# Nanobody design against an arsenate reductase

The target is an arsenate reductase from an unclassified Psychromonas.

Target sequence: MSRSSSLNVLFLCTGNSCRSQMAEGFANELKIPNVNFFSAGTEPQELNEIAVSVMQEVEIDISKHRSKTPLELGDIKFDFVFTVCDSANKACPAYFNDSTVICHLFDDPPFMAKGLNDTQDIMNCYRYVRDEIGVWIVALSNSILSENQRVLSQS

Starting nanobody, numbered sequentially along the chain: QVQLQESGGGLVQAGDSLRLSCAASGRTDDIDVMGWFRQAPGKEREFVAASVFVAYYADSVKGRFTISRNNAKNTVYLQMNSLKPEDTAVYYCVADPPSLDFSIYRPEDYAYWGQGTQVTVSS

Predicted starting complex, target first:
């Protein structure tokens, strides 16, 4: 890279209220040197309080996270963009032409919870998707760490 | 290379509890997932539980089995309560440094396997 040797990774969904926020939360918890993690939404919505609650159950605090567009992140050049919902994948702007864009879809917890009345049944929809994202973030970190080491050794 | 050693299997009665242990040795700094599969005679290997950021369980064992991990000892434990005859199987410890296509539920995605420990639950 012409700048620092850091990698910039974006998790993109539509609302940036749940799935992409959980992904950012897990990724930041790994504390990988020289990799910066971000999240954004194409149509930002208020941070989902149930998502905050289920992440707190695994001792990751995302309560201070903000939903935002990619443009609000500023002039950041992303090496990887992961579209984590179908709408974000279809709406991914040409803005990311120089990024490696990878689709990895997760079920939508608010949609899964639609029509449920019991609090625990509702939370279980979010826990299920949280847990899928957590495993995926560990797998992603192994790939990013290998790529980061390869890029650094080539420079 | 990682080597996995299970212990704690045995013969118990239905309703009893049993605790399995699995100690990892070798290059354990590269292990992010540890877990358990089981195989009953004549059946395919079946996911039981895995430990990552959180614990994952097969539906058939939720509420009865608890996975826990001691990273200082590179050891994973499976506490099995309220055992049933259908829990009878060889239990295998598994571990992996996951790649992007990794699934916790697929036995073929795990690079490291223990020798197995027999659990037998009689009526």
């Amino acid at each position: 890279m012409s700048r620092s040797s850091s990698l910039n990774v974006l998790f993109l969904c539509t609302g940036n209220s749940c799935r992409s926020q959980m992904a950012e939360g897990f990724a930041n918890e790994l504390k990988i040197p020289n990799v910066n993690f971000f999240s954004a939404g194409t149509e930002p919505q208020e941070l989902n309080e149930i998502a905050v609650s289920v992440m707190q159950e695994v001792e990751i605090d995302i309560s201070k996270h903000r939903s935002k567009t990619p443009l609000e992140l500023g002039d950041i050049k992303f090496d990887f963009v992961f579209t984590v919902c179908d709408s974000a994948n279809k709406a991914c702007p040409a803005y990311f032409n120089d990024s490696t864009v990878i689709c990895h879809l997760f079920d939508d917890p608010p949609f899964m919870a639609k029509g449920l009345n019991d609090t625990q049944d509702i939370m279980n929809c979010y826990r299920y998707v949280r847990d899928e994202i957590g495993v995926w973030i560990v797998a992603l970190s192994n790939s990013i760490l290998s790529e980061n080491q390869r890029v650094l050794s080539q420079s | 290379q990682v080597q996995l050693q299970e212990s704690g299997g045995g013969l118990v009665q239905a309703g009893d509890s049993l605790r399995l242990s699995c100690a990892a040795s070798g290059r354990t700094d590269d292990i992010d997932v540890m877990g358990w599969f089981r195989q009953a005679p004549g059946k395919e290997r079946e996911f039981v539980a895995a430990s990552v950021f959180v614990a994952y369980y097969a539906d058939s064992v939720k509420g009865r089995f608890t996975i826990s991990r001691n990273n200082a000892k590179n050891t994973v434990y499976l506490q099995m309560n309220s055992l049933k005859p259908e829990d009878t199987a060889v239990y295998y410890c598994v571990a992996d440094p996951p790649s992007l296509d990794f699934s916790i539920y697929r036995p073929e995605d795990y690079a490291y396997w223990g020798q197995g420990t027999q659990v037998t639950v009689s009526s």

All structures here are computed, so every effect on binding is a prediction rather than a measurement.

## The loops facing the target's V135 and V138

Round 1 makes four changes: V52L, F53I, P98F and L100H. The binder's V52 touches target V135 and V138, while F53 meets F26, E29, L30, G134 and V138. P98 and L100 together cover target V138, A139, L140 and S143. The variant scores below the starting design, which remains the reference. Its placement is uncertain, and no single change can be blamed.

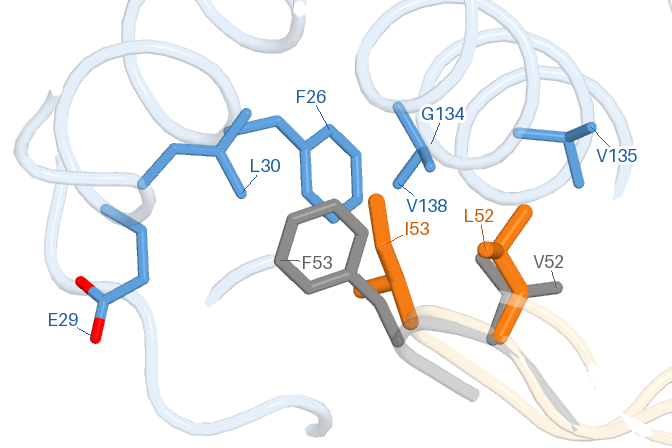
F53I and V52L, overlaid on the earlier pose near target F26, L30 and V138, with old side chains gray, new ones orange and target residues blue. The close-ups each come from a single predicted structure, whose polar contacts are dashed; the text follows the consensus of the predictions, so the two can differ.

Round 2 combines D32Y, Y56I, P98E and L100I. The binder's D32 and the backbone of P98 both hydrogen-bond to target N142, Y56 rests on D131 and V135, and L100 lies against A139 and L140. This also scores below the reference. No reliable pose emerges; placing a charge beside nonpolar V138 and A139 may be one cost.

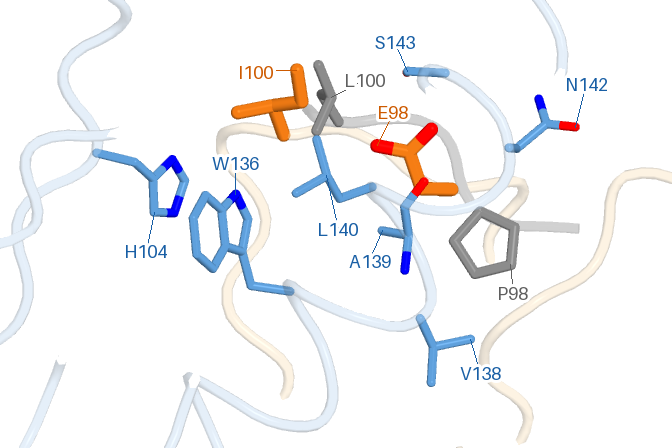
L100I and P98E near target V138, A139, L140 and N142.

Round 3 tries D32Y, D96E, P98L and L100A. The binder's D96 has no lasting contact, while the other three line the target from V138 to S143. Again the design scores below the reference, with its docking unresolved. Alanine may be too short to replace leucine's contacts, though it is not tested alone.

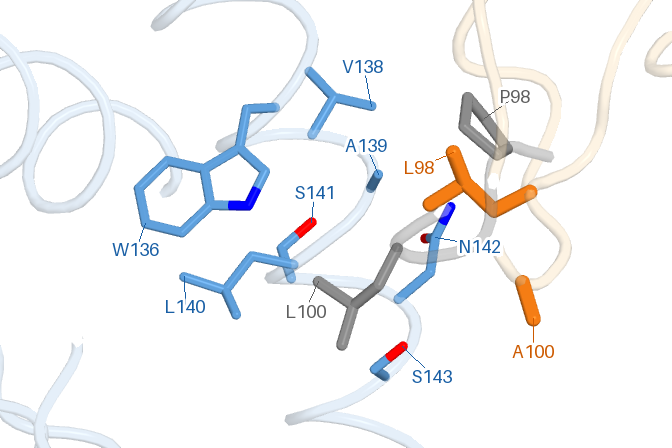
P98L and L100A, overlaid on the earlier pose near target A139, L140 and S143.

Round 4 makes only D32M, replacing the aspartate that touches target V138 and hydrogen-bonds to N142. It scores above the reference and takes its place. M32 itself holds no consistent contact, but binder D30 now reaches N142, and I31 touches V138 and bonds to N142 through its backbone. The gain probably comes from the loop settling differently.

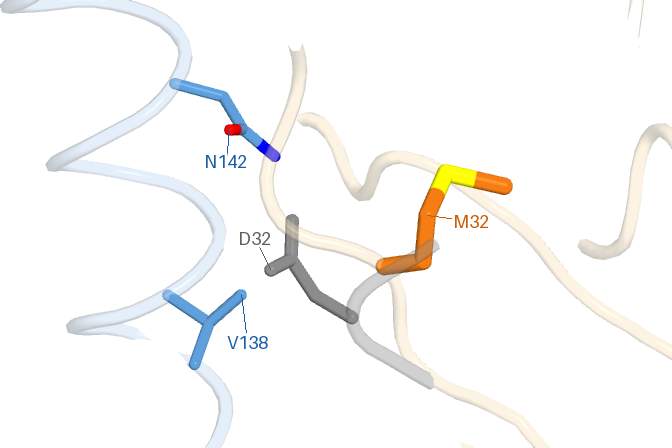
D32M beside target V138 and N142.

Round 5 pairs M32E with D59Q, at two positions without persistent target contacts. The pair scores below the reference. In a shifted pose, E32 hydrogen-bonds to target N142 and Q59 grazes Q120, N124 and R127. Binder Y105 gains a bond to D131 and the L100 backbone one to target H104, but the D30 and I31 contacts vanish. The new bonds apparently do not repay the rearrangement.

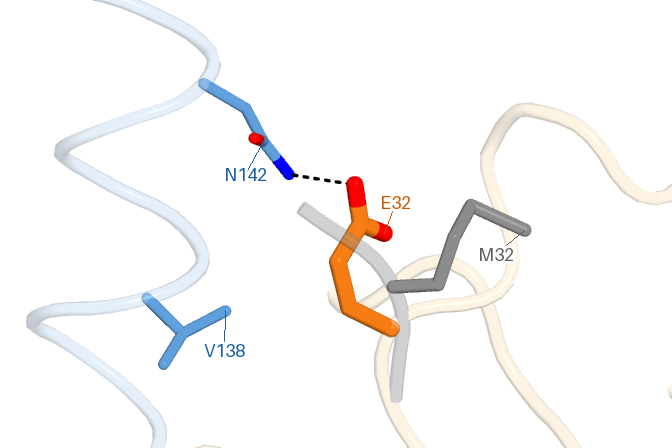
M32E beside target V138 and N142.

## The nonpolar contacts of CDR2 and CDR3

Round 6 tests F53D, removing the ring that lies among target F26, E29, L30, G134 and V138. The result scores far below the reference. The model cannot place it reliably, plausibly because aspartate brings a negative charge to a largely oily patch bordered by E29.

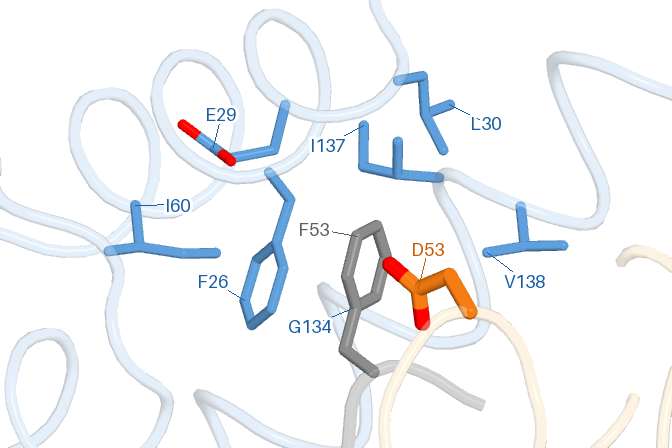
F53D among target F26, E29, L30 and V138.

In round 7, I104T alters a binder residue resting on target V135. This scores far below the reference and leaves the pose in doubt. Threonine is branched like isoleucine but smaller and polar, which suggests that hydrophobic bulk matters here.

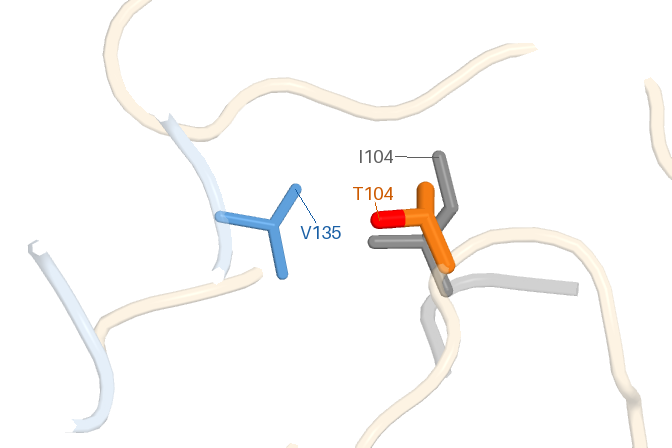
I104T next to target V135.

Round 8 introduces P98V where proline touches target V138 and A139. It scores far below the reference, without a dependable pose. Proline restricts the backbone, and in this version of the binder that restraint may help position CDR3.

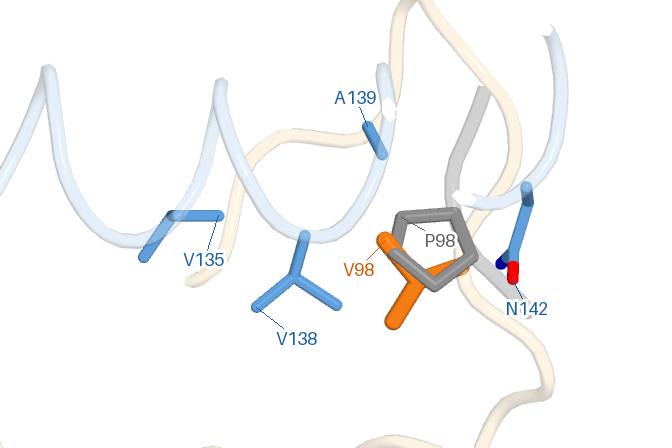
P98V near target V135, V138, A139 and N142.

Round 9 combines P98G and L100M, whose original side chains cover target V138, A139 and L140. The design scores far below the reference. Its binding mode is unclear; both replacements are more flexible and may loosen the loop.

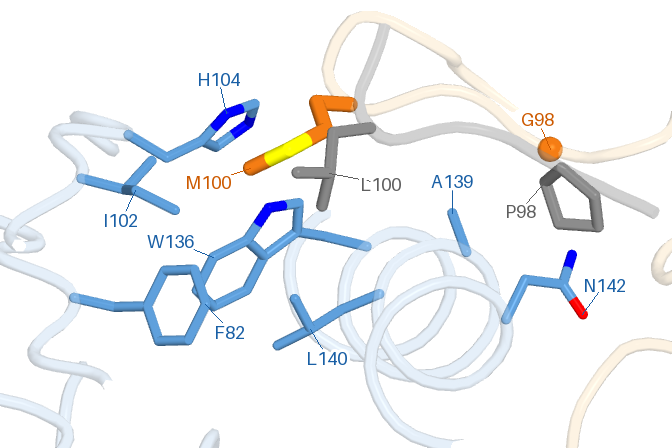
L100M and P98G near target W136, A139 and L140.

Round 10 brings together M32E, F53L, D59Q and P98V. Binder positions 32 and 59 lack stable contacts, F53 occupies the patch around target L30, and P98 meets V138 and A139. The combination scores above the reference, and all four changes carry forward.

The pose shifts: E32 hydrogen-bonds to target N142, L53 keeps only L30, Q59 meets R127, and V98 covers V135 and A139. Binder D30 and I31 let go, while S103 bonds to target E132 and Y105 lies on Y128 and bonds to D131. Three of these changes scored below the reference in rounds 5 and 8, so their value depends on context. Perhaps the smaller L53 lets the new pose seat well, but no variant isolates it.

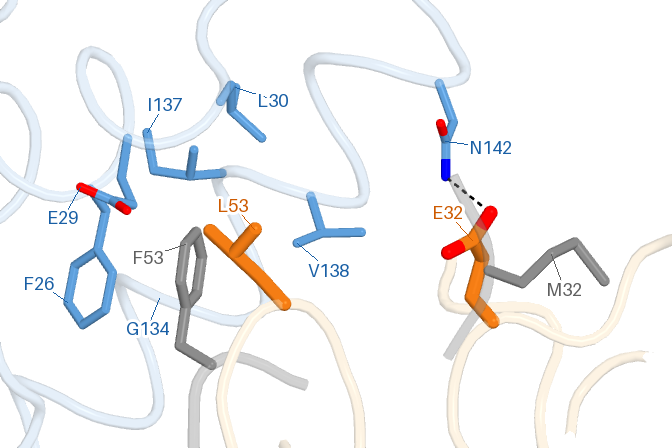
F53L and M32E near target F26, L30, V138 and N142.

## Around the target's Y128, D131 and E132

Round 11 makes V54M and I104Q. The binder's V54 touches target V58, and I104 touches V135 while its backbone bonds to E132. This variant scores far below the reference and has no trustworthy placement. A polar residue at 104 echoes round 7, although V54M could also contribute.

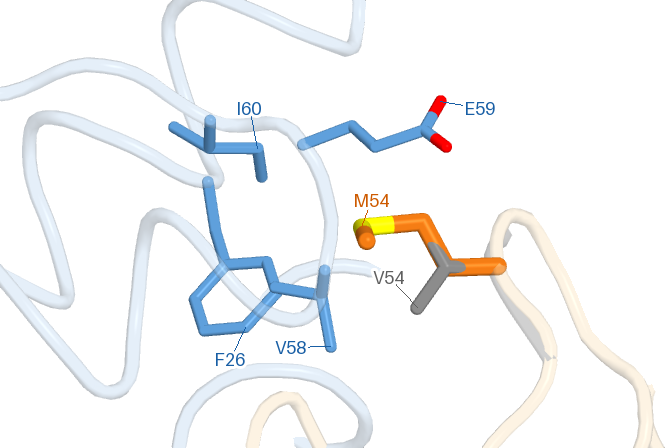
V54M, overlaid on the earlier pose near target F26, V58 and I60.

Round 12 tries Y105W. The tyrosine lies against target Y128, D131 and E132 and hydrogen-bonds to D131. Tryptophan scores far below the reference. It still touches D131 and now bonds to E132, but loses Y128; binder Q59 also leaves R127, and V98 leaves V135. The larger ring seems unable to reproduce tyrosine's fit and hydroxyl position.

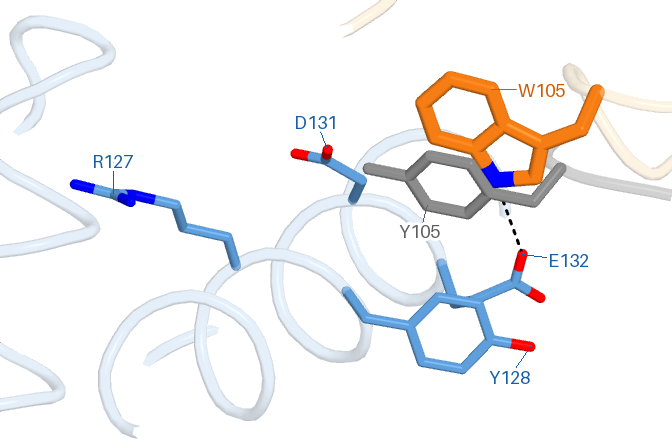
Y105W among target R127, Y128, D131 and E132.

Round 13 changes S103H and Y105L, replacing the binder's hydrogen-bond partners for target E132 and D131. The pair scores far below the reference, and its orientation is uncertain. Both hydroxyls are gone, which probably leaves these acidic residues less well satisfied.

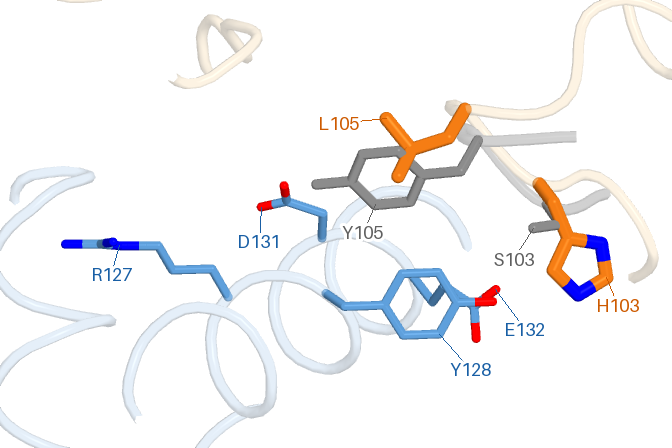
Y105L and S103H near target Y128, D131 and E132.

Round 14 applies L53V, at the contact with target L30, and Y105V, at the contact with Y128, D131 and E132. It scores far below the reference. V53 touches target E29, L30 and V138, and V54 gains I60, but V105 no longer engages the target. Binder Y56 also loses V135, and L100 loses L140. Given round 12, removing the tyrosine is the likelier cause.

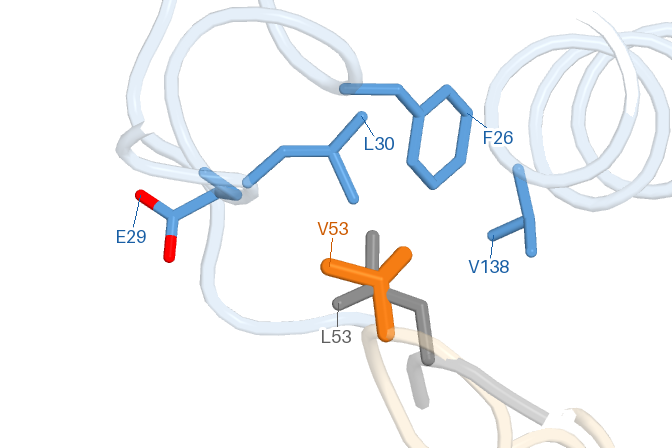
L53V near target F26, E29, L30 and V138.

Round 15 makes S99H, F102W, S103Y and Y105D. The binder's S99 brushes target A139, F102 rests on V135, and S103 and Y105 bond to E132 and D131. The design scores far below the reference, with no convincing pose. Aspartate beside two target acids may be repelled, though the three enlarged side chains could also interfere.

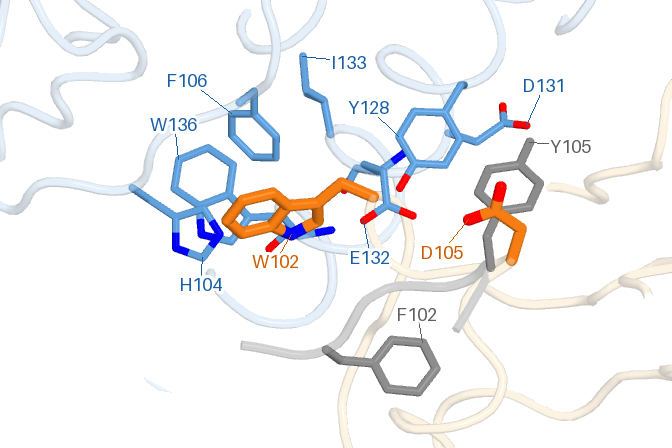
F102W and Y105D, overlaid on the earlier pose near target Y128, D131, E132 and W136.

## CDR1 and the length of CDR3

Round 16 tests E32Y, replacing the glutamate that touches target V138 and hydrogen-bonds to N142. Tyrosine scores below the reference. It forms no lasting contact, and binder V98 loses V135. In this pose, glutamate's link to N142 appears to help steady the interface.

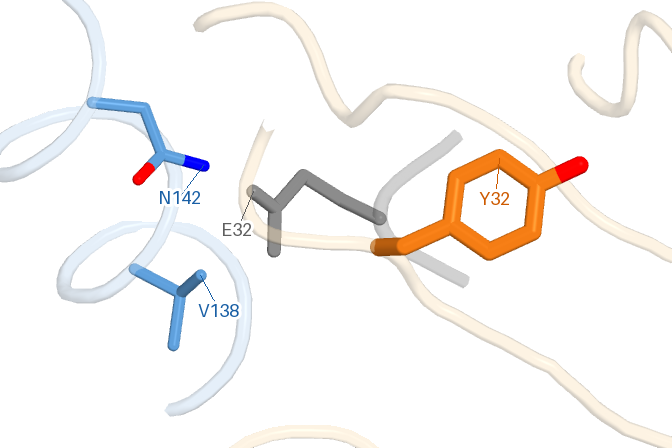
E32Y beside target V138 and N142.

Round 17 pairs D101S with I104L. The binder's D101 only skims target H104, while I104 touches V135 and bonds through its backbone to E132. The pair scores above the reference and becomes the new one. S101 stays clear of the target, and L104 touches both D131 and V135, although the backbone bond and Y56's contact with V135 disappear. Leucine may fit better while staying hydrophobic, or removing the charge at 101 may help; the effects cannot be separated.

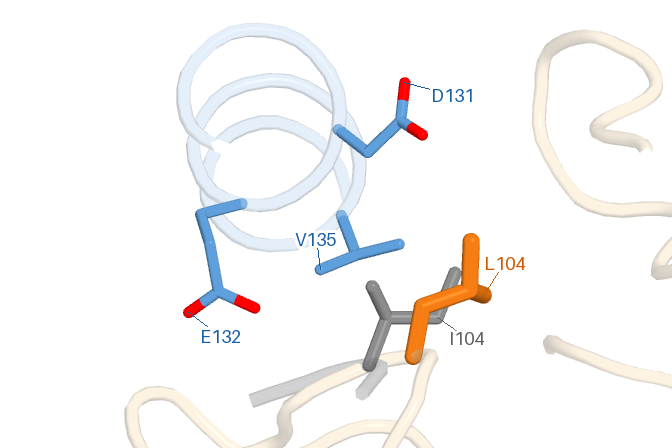
I104L near target D131, E132 and V135.

Round 18 makes V98N, S99W, L100S and Y105R. The binder's V98 and L100 cover target V135, A139 and L140, S99 lightly meets A139, and Y105 touches Y128 and bonds to D131. This scores far below the reference and cannot be docked with confidence. Two nonpolar contacts turn polar and the tyrosine is lost, any of which could contribute.

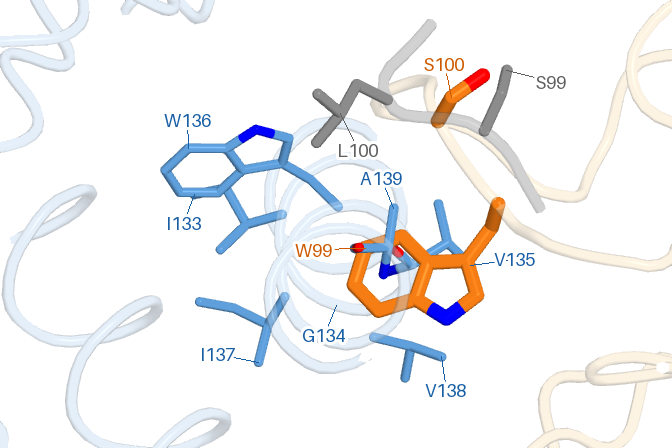
S99W and L100S, overlaid on the earlier pose near target V135, W136, V138 and A139.

## The assembled interface

The best design is that of round 17, carrying D32E, F53L, D59Q, P98V, D101S and I104L. It scores far above the start, and its interface is predicted with confidence.

Final sequence: QVQLQESGGGLVQAGDSLRLSCAASGRTDDIEVMGWFRQAPGKEREFVAASVLVAYYAQSVKGRFTISRNNAKNTVYLQMNSLKPEDTAVYYCVADPVSLSFSLYRPEDYAYWGQGTQVTVSS

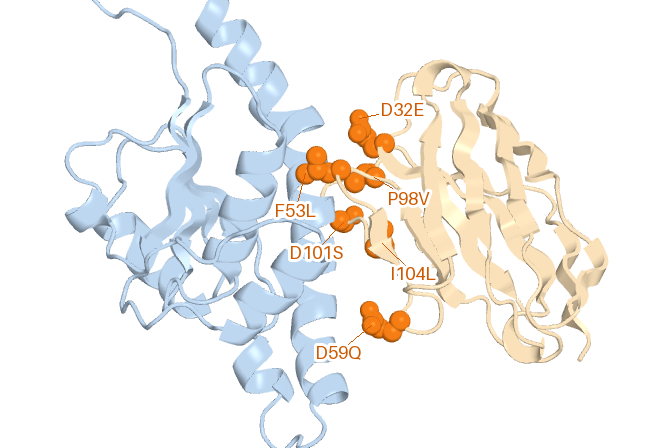
The final complex, with the target pale blue, the binder pale orange and side chains that differ from the start as orange spheres.

The predictions favor nonpolar side chains along the target's helical face. Binder V98, F102 and L104 surround target V135, L100 covers A139 and L140, V52 and V54 meet V138 and V58, and L53 lies against F26, E29 and L30.

At the edges, they favor well-placed polar groups: binder E32 for target N142, Q59 beside R127, S103 for E132, and Y105 for Y128 and D131, with Y56 also touching D131. No design that replaces Y105 scores above its reference.

They disfavor aspartate at binder position 53, small polar threonine at 104, and even an aromatic substitute at 105. Preferences at 32 and 98 depend on the accompanying changes, so those positions are best judged together with the rest of the interface.